# Side-chain swaps in a nanobody against a Microbacterium YbaB/EbfC family protein

Target, a YbaB/EbfC DNA-binding family protein from Microbacterium: MYGSPEETLARIEEDTRRAQERGEKLPMLQAAIADVRAKAVARTRDISVEVDAAGVIRDLEIADSALDRGGRRVSAEVMELVAKATKNARVRTLEVTTEIMGESDPIVGVVAAELIPDQEDDGVTRRGGLR

Starting nanobody (VHH): QVQLVESGGGLVQPGGSLRLSCAASGFTVELYQTAWFRQAPGKEREGVSWLSPMDDSTTYVDSVKDRFTISRHNANNTVYLQMNMLKPEDTAIYYCAAVLSSRLRFDPKDFSYWGQGTQVTVSS

Predicted starting complex, target first:
């Protein structure tokens, strides 16, 4: 600690102000994430999937015309659309987090890490470093 | 720490091919819009190709359409630019760039992360 008492006090005051601003933004972030929806539509436009930020399916539409290609094909298409919609929801969630909290807020790194597919126990944050 | 590192540049004869790589670390490249830009001597940086994270759609500037292909390999967190039928006017420093955006961005000012660039020289 190399600062003078005045420099140390100024740092504490700034840290307190930032914490208060952050605390005011967190409820907004929670609400915005809860509202995230992302949709994916089949190329034939007869199947669509909508998911929330957690990847939970909120809407699934399969038109009768899609059923002509059989259950196996339709099932494969649905799984592809769920993956695409989930990816879209992950992008939206990270975007919303960055917009509300700012690119430099530590929670952006936490949210980004939670969106990464299970990667074993290395603990490396993809935003904060390589290790 | 976020880092983009380009490689694969070099000297090639007209009509030749090169594949540029952009290895990303510190973020999951699949979630970002990625792009290639280039800057020829004495000119402003111009866009070459863009890859959307939302639908994996690709966009190219007209001068490289049908010759260049942008792609992403998620397992190694790397973006590629395959350059075929190279011409002297393709000579430039090529930069990889990324931005977190669900909407397409095209202007260099909108991109947050940049590599240091790799030189591509096309001459006989």
């Amino acid at each position: 600690m190399y600062g003078s008492p005045e420099e140390t006090l100024a740092r504490i005051e700034e840290d307190t102000r930032r914490a208060q601003e952050r605390g005011e933004k967190l409820p907004m972030l929670q609400a915005a994430i809860a509202d995230v929806r992302a949709k994916a539509v089949a190329r034939t436009r007869d199947i669509s999937v909508e998911v929330d930020a957690a990847g939970v399916i909120r809407d699934l539409e399969i038109a009768d015309s899609a059923l002509d290609r059989g259950g196996r094909r339709v099932s494969a298409e649905v799984m592809e659309l769920v993956a695409k919609a989930t990816k879209n929801a992950r992008v939206r969630t990270l975007e919303v987090t960055t917009e509300i909290m700012g690119e430099s807020d530590p929670i952006v790194g936490v949210v980004a890490a939670e969106l990464i597919p299970d990667q074993e126990d290395d603990g490396v944050t993809r935003r904060g470093g390589l290790r | 720490q976020v880092q983009l590192v380009e490689s694969g540049g070099g000297l090639v004869q007209p009509g030749g091919s090169l594949r540029l790589s952009c290895a990303a670390s510190g973020f999951t490249v699949e979630l970002y819009q990625t792009a290639w830009f280039r800057q020829a001597p004495g000119k402003e940086r111009e866009g070459v190709s863009w890859l959307s994270p939302m639908d994996d759609s690709t966009t190219y500037v007209d001068s490289v359409k049908d010759r260049f292909t942008i792609s992403r390999h998620n397992a190694n967190n790397t973006v590629y630019l395959q350059m075929n039928m190279l011409k002297p006017e393709d000579t430039a420093i090529y930069y990889c760039a990324a931005v977190l955006s669900s909407r397409l961005r095209f202007d260099p000012k909108d991109f947050s992360y940049w590599g240091q660039g790799t030189q591509v020289t096309v001459s006989s």

The site was a helical face of the target, with hydrophobic Val91 and Leu94 lying between charged Lys87 and Glu95. All three nanobody binding loops, CDR1 to CDR3, touched it. Residues are numbered sequentially along each chain, not by an antibody scheme, and every swap was made in the nanobody. All structures and binding effects, however plausible, were computed rather than measured.

The starting nanobody served as the working design until a candidate bettered it.

## 1. Glu30 to Tyr and Asp56 to Gly

Glu30 in CDR1 and Asp56 in CDR2 both formed salt bridges with target Lys87. The Tyr30/Gly56 candidate behaved in prediction as a severely compromised binder. No reliable pose emerged. Removing both acids probably left the lysine without a countercharge, although the swaps were not tested separately.

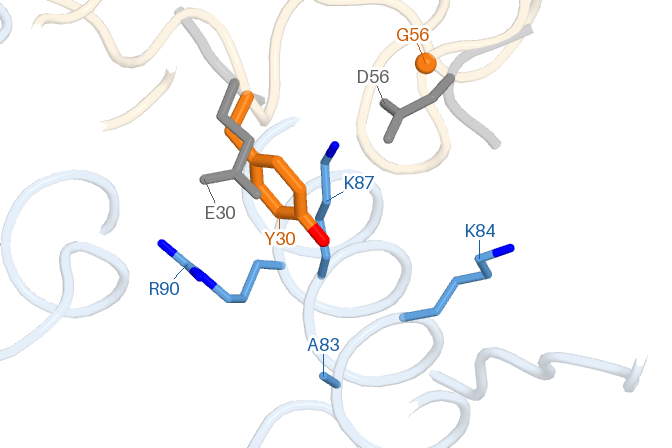
Glu30 to Tyr and Asp56 to Gly, overlaid on the earlier pose near target Lys87, with old side chains gray, new ones orange and target residues blue. These views use one predicted model apiece and draw its polar contacts as dashes; some don't hold up in repeat predictions, and the text doesn't count them.

## 2. Gly26 to Tyr and Leu100 to Phe

Gly26 in CDR1 made no lasting contact, while Leu100 in CDR3 rested against target Leu94 and Glu95. The candidate showed far poorer predicted binding and could not be placed with confidence. Losing glycine's flexibility may have strained CDR1, or the rigid phenyl ring may have fitted poorly.

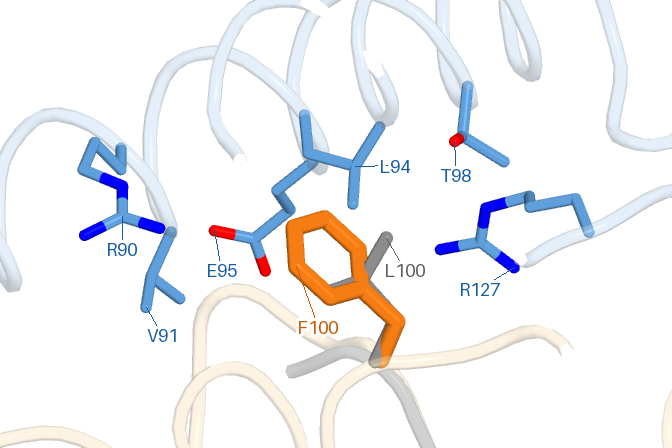
Leu100 to Phe, overlaid on the earlier pose near target Leu94, Glu95 and Thr98.

## 3. Ser101 to Glu and Ser102 to Phe

In CDR3, Ser101 grazed target Glu95, and Ser102 hydrogen-bonded to it through backbone and side chain. Predicted binding went down sharply, leaving no clear pose. An acid beside Glu95 could have repelled it, and phenylalanine had no hydroxyl to replace serine's.

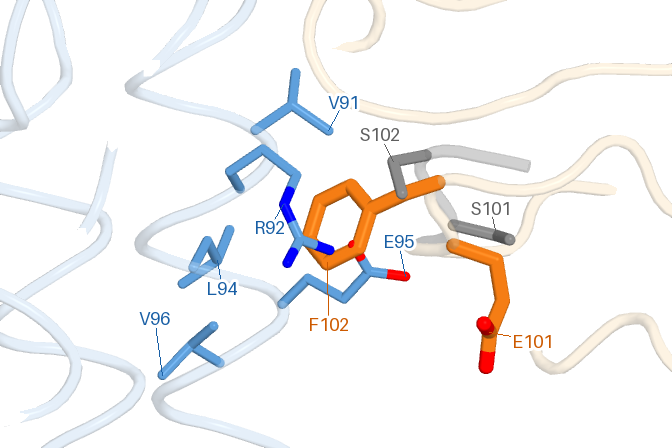
Ser101 to Glu and Ser102 to Phe, overlaid on the earlier pose near target Glu95.

## 4. Leu31 to Pro and Pro53 to Ala

Leu31 in CDR1 lay against target Val91, and the backbone of Pro53 in CDR2 hydrogen-bonded to target Lys87. Together, the swaps were a major setback for modelled binding. The new contacts were uncertain. Because proline restricts the backbone, adding or removing it may have reshaped either loop.

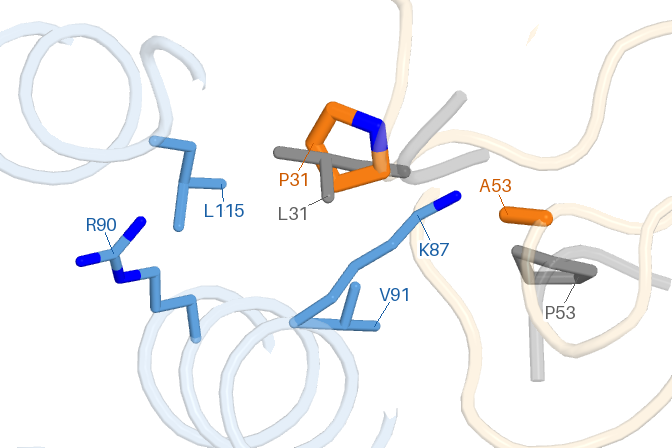
Leu31 to Pro and Pro53 to Ala, with target Lys87, Arg90 and Val91.

## 5. Phe27 to Asp and Ser112 to Glu

Phe27 in CDR1 had no stable target partner, and Ser112 in CDR3 brushed target Glu103. Predicted engagement of the target waned greatly, and no dependable pose was found. The new glutamate may have repelled Glu103, or the lost ring may have supported CDR1.

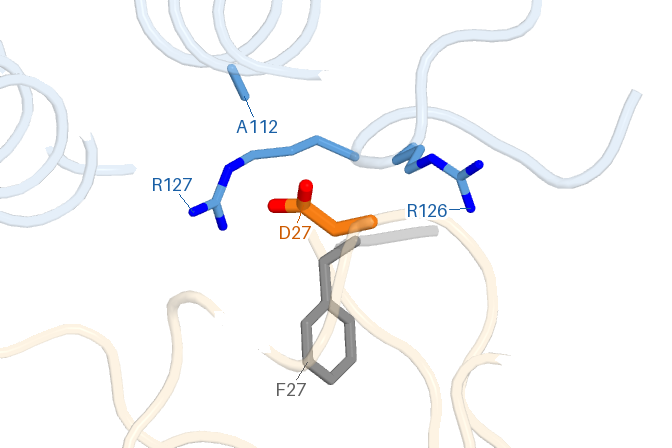
Phe27 to Asp, overlaid on the earlier pose with target Ala112, Arg126 and Arg127.

## 6. Phe27 to Ser and Tyr32 to Asp

Of these CDR1 aromatics, Phe27 lacked a persistent contact and Tyr32 lightly touched target Leu94. The candidate was modelled as a far weaker binder. Its position was unresolved, but small polar residues may have failed to brace the loop as the rings had.

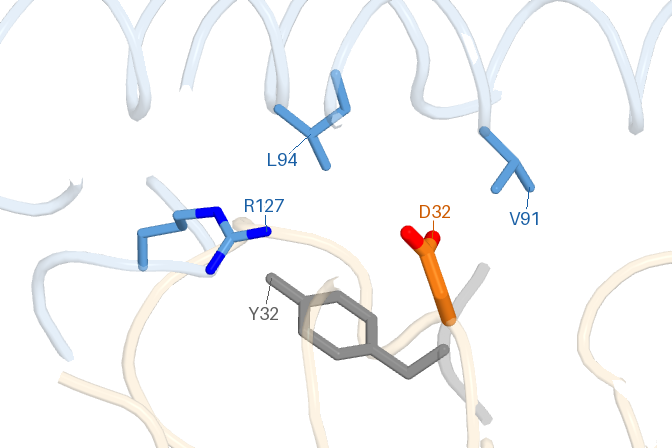
Tyr32 to Asp, overlaid on the earlier pose near target Val91 and Leu94.

## 7. Tyr32 to Glu and Tyr113 to Phe

Tyr32 skimmed target Leu94, whereas Tyr113 in CDR3 held no regular contact. This candidate showed much poorer computed binding, with no trustworthy pose. A charge near hydrophobic Leu94 was a plausible cause, as in candidate 6, though neither candidate isolated it.

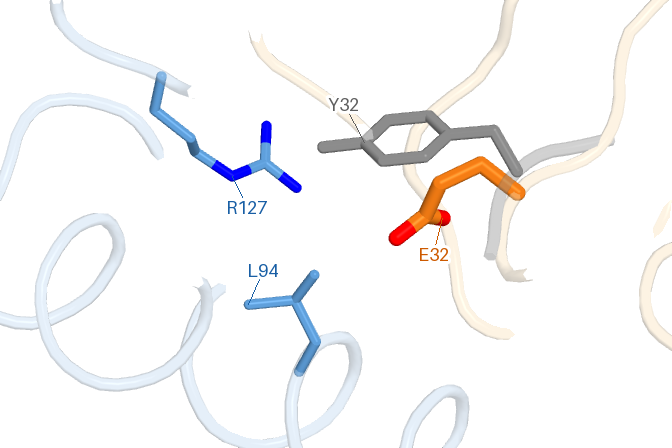
Tyr32 to Glu, overlaid on the earlier pose with target Leu94 and Arg127.

## 8. Leu31 to Pro and Leu100 to Tyr

Leu31 sat against target Val91, and Leu100 against target Leu94 and Glu95. Expected binding fell steeply, and the new contacts could not be trusted. Proline at position 31, shared with candidate 4, may have distorted CDR1, while the tyrosine's own effect could not be separated.

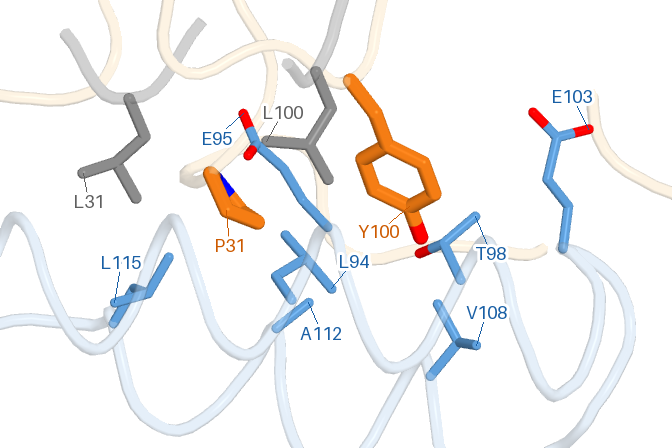
Leu31 to Pro and Leu100 to Tyr, with target Leu94, Thr98, Val108 and Ala112.

## 9. Ser102 to Arg and Tyr113 to Arg

Ser102 hydrogen-bonded to target Glu95, and Tyr113 had no consistent partner. The paired arginines were a large setback for predicted binding. No convincing pose formed. Although its charge complemented Glu95, arginine may have been too long to keep serine's close hydrogen bonding.

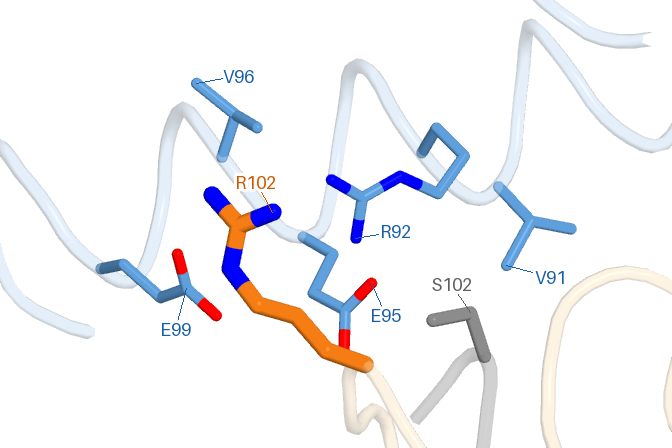
Ser102 to Arg, overlaid on the earlier pose near target Arg92, Glu95 and Glu99.

## 10. Ser112 to Lys and Tyr113 to Arg

Ser112 only just reached Glu103 in a target loop, and Tyr113 made no sustained contact. Predicted engagement intensified, and this candidate became the working design.

Lys112 still only grazed Glu103, and Arg113 found no stable partner, so direct contacts did not explain the gain. Longer-range attraction between the new positive charges and the acidic loop may have contributed.

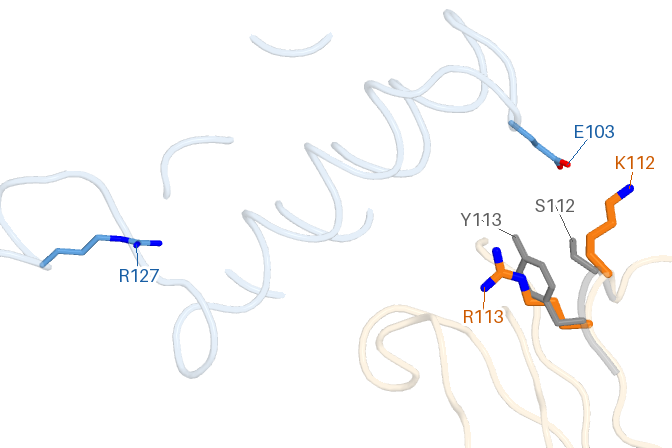
Ser112 to Lys and Tyr113 to Arg, with target Glu103 and Arg127.

## 11. Tyr32 to Val and Leu100 to Tyr

In the new working design, Tyr32 had no lasting contact and Leu100 lay against target Leu94 and Glu95. The candidate behaved in prediction as a greatly improved binder, and both swaps joined the working design.

The pose shifted. Tyr100 packed against target Leu94, Thr98, Val108 and Ala112, while Val32 brushed Leu94. Nanobody Phe27 settled on target Ala112, and nanobody Thr28 formed a backbone-to-backbone hydrogen bond with that alanine. Target Lys87 lost its salt bridge to Asp56 but also escaped the like charge of framework Arg72. The smaller Val32 may have made room for tyrosine to span a wider, largely nonpolar patch, although neither swap was tested alone.

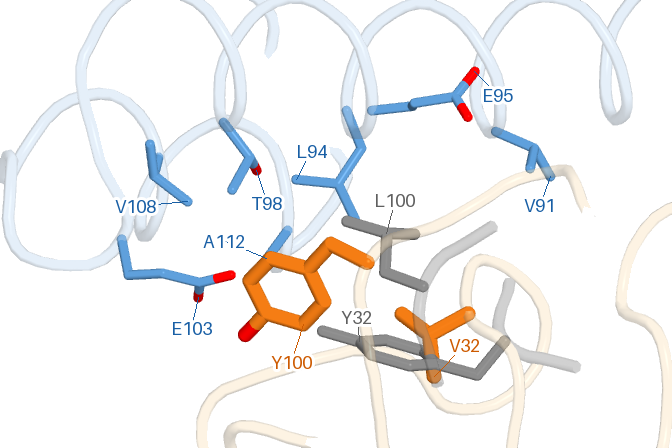
Tyr32 to Val and Leu100 to Tyr, with target Leu94, Thr98, Val108 and Ala112.

## 12. Thr28 to His and Pro53 to Asn

Thr28 in CDR1 hydrogen-bonded to the backbone of target Ala112. Pro53 leaned on target Val91 and bonded through its backbone to target Lys87. The candidate showed poorer predicted binding.

His28 rested on target Ile116 instead, and Asn53 kept the Lys87 bond but lost Val91. Nanobody Phe27 and Tyr100 left target Ala112, Tyr100 also left Val108, and Arg72 again neared Lys87. New hydrogen bonds from nanobody Glu30 to Lys87 and Ser101 to Glu95 apparently did not compensate.

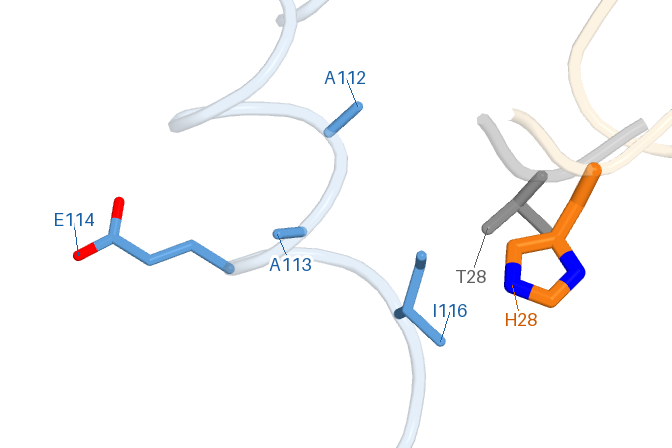
Thr28 to His, with target Ala112 and Ile116.

## 13. Pro53 to Asn and Ser101 to Arg

Pro53 contacted target Lys87 and Val91, while Ser101 skimmed target Val91 and Glu95. Computed binding dropped sharply.

Arg101 reached target Thr98 and Glu99, and nanobody Thr28 and Asn77 picked up target Leu115 and Pro117, respectively. As in candidate 12, however, Asn53 kept only the backbone bond, and Arg72 approached Lys87. Lost packing on Val91 and charge repulsion may have outweighed the added contacts.

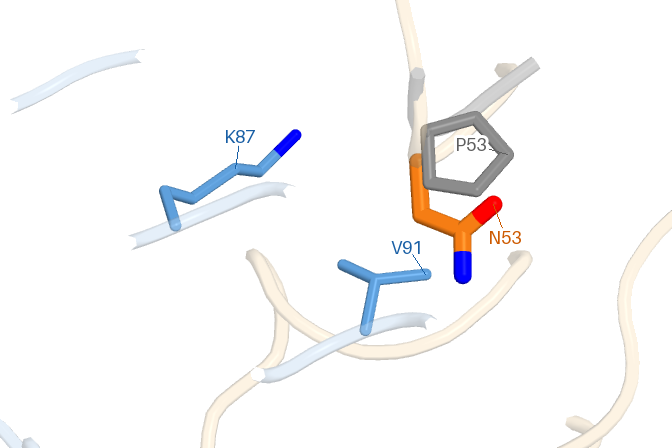
Pro53 to Asn, with target Lys87 and Val91.

## 14. Met54 to Leu and Ser101 to Trp

Met54 in CDR2 stretched across target Asn88, Val91 and Arg92, and Ser101 lightly touched target Val91 and Glu95. The swaps were a severe setback for predicted binding.

Leu54 retained Asn88 and Val91 but missed Arg92. Trp101 covered target Glu95, Thr98 and Glu99, and nanobody Arg72 moved near target Lys87. Branched leucine may have lacked methionine's reach, or the bulky indole may have suited the acidic surface poorly.

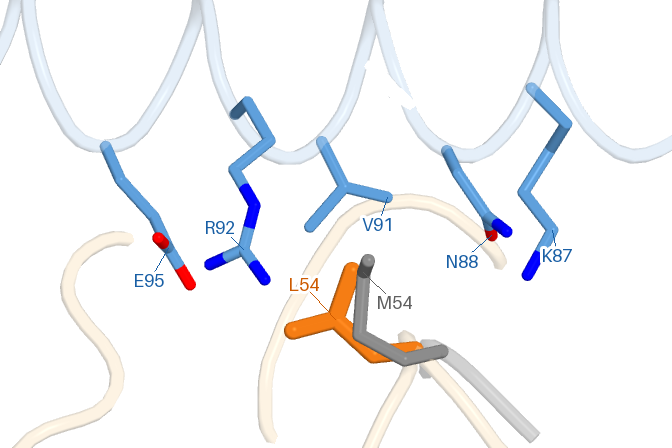
Met54 to Leu, with target Asn88, Val91 and Arg92.

## 15. Phe27 to Lys and Ser101 to Arg

Phe27 rested on target Ala112, and Ser101 lay at the edge of target Val91 and Glu95. Modelled engagement waned.

Lys27 met target Ile116, while Arg101 only grazed target Glu95 and Thr98. Nanobody Leu31 gained target Leu94, Leu115 and Ile116, but target Ala112 lost its backbone-to-backbone bond with Thr28 and its packing with Tyr100. As in candidate 12, contacts elsewhere seemed a poor substitute for that grip.

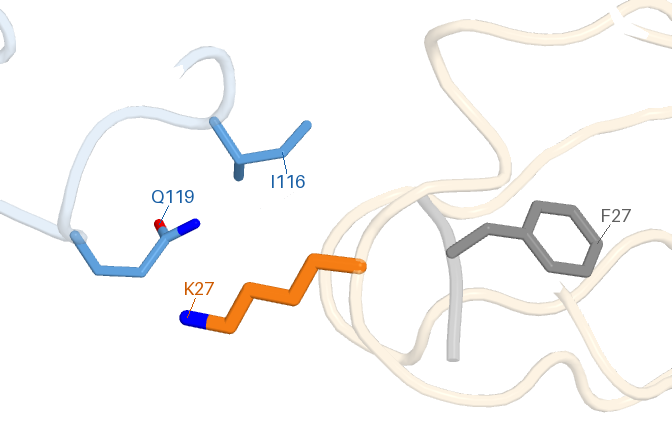
Phe27 to Lys near target Ile116 and Gln119, with the earlier nanobody overlaid on the new pose.

## 16. Met54 to Glu and Tyr100 to Leu

Met54 covered target Asn88, Val91 and Arg92, and Tyr100 spanned target Leu94, Thr98, Val108 and Ala112. The candidate was predicted to be a badly compromised binder and had no reliable pose. A charge beside Val91, leucine's shorter reach, or both could have been responsible.

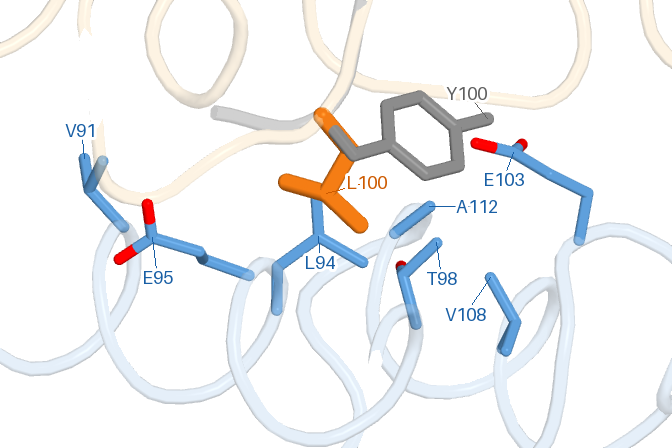
Tyr100 to Leu, overlaid on the earlier pose near target Leu94, Thr98, Val108 and Ala112.

## 17. Leu31 to Ser and Ser102 to Ala

Leu31 now lay against target Arg90, and Ser102 still hydrogen-bonded to target Glu95. The candidate showed far poorer expected binding, and its placement was uncertain. The swaps removed nonpolar bulk and a hydrogen-bonding hydroxyl, either of which may have mattered.

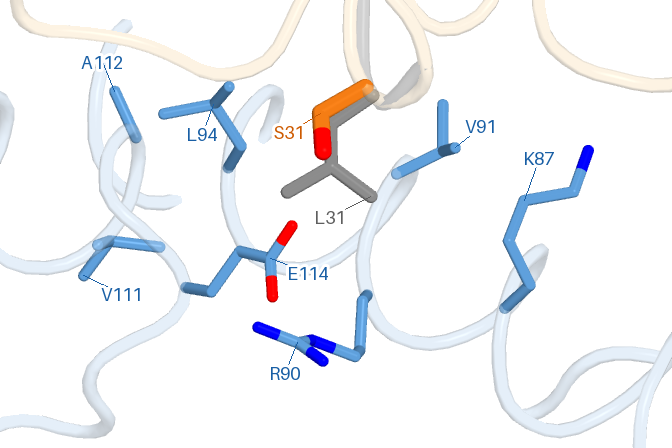
Leu31 to Ser, overlaid on the earlier pose near target Arg90, Val91 and Leu94.

## 18. Leu31 to Pro and Tyr100 to Phe

Leu31 contacted target Arg90, while Tyr100 occupied the patch around target Leu94 and Val108. Predicted binding went down steeply, with no credible pose. Proline may again have disturbed CDR1, so the result did not establish a need for the tyrosine hydroxyl.

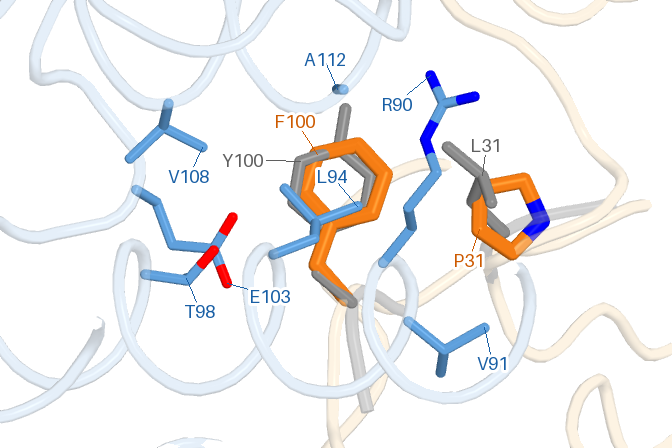
Leu31 to Pro and Tyr100 to Phe, overlaid on the earlier pose near target Arg90, Leu94 and Val108.

## Final design and target preferences

Candidate 11 was the best overall, carrying Tyr32 to Val, Leu100 to Tyr, Ser112 to Lys and Tyr113 to Arg. It was predicted to bind far better than the starting nanobody, with moderate confidence in its modelled interface.

Final sequence: QVQLVESGGGLVQPGGSLRLSCAASGFTVELVQTAWFRQAPGKEREGVSWLSPMDDSTTYVDSVKDRFTISRHNANNTVYLQMNMLKPEDTAIYYCAAVYSSRLRFDPKDFKRWGQGTQVTVSS

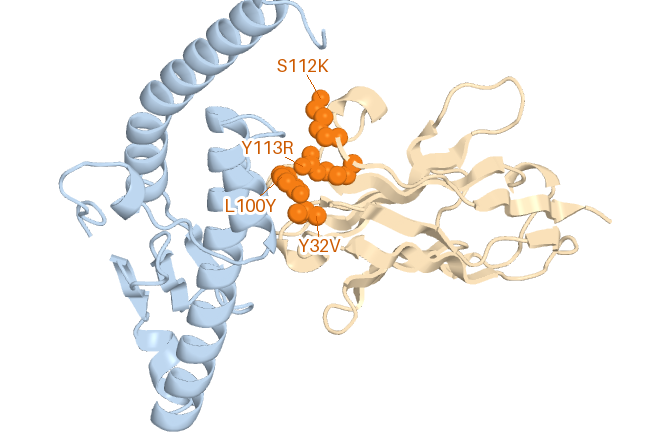
The final complex, with the target pale blue, the nanobody pale orange and side chains that differ from the start as orange spheres.

In CDR3, the predictions favored Tyr100 across target Leu94, Thr98, Val108 and Ala112, in combination with the small, nonpolar Val32 of CDR1. They also favored a small hydrogen-bond donor, Ser102, at target Glu95, and positive charges at nanobody positions 112 and 113. In the final model both basic residues lay against target Glu103, with Arg113 forming a salt bridge.

In the other loops, the preferred side chains were mostly hydrophobic: Leu31 on target Arg90, Pro53 on target Val91, and the long, flexible Met54 across target Asn88, Val91 and Arg92. Nanobody Phe27 and Thr28 held target Ala112, while Glu30 and the Pro53 backbone met target Lys87.

Because the swaps came in pairs, individual liabilities remained inferences. The predictions disfavored candidates with proline or serine at nanobody position 31, acids at 32, 54 or 112, larger residues at 101, or replacements for Phe27, Pro53 or Ser102. They favored preserving the fit around target Val91, Glu95 and Ala112 over adding contacts at the rim of the site.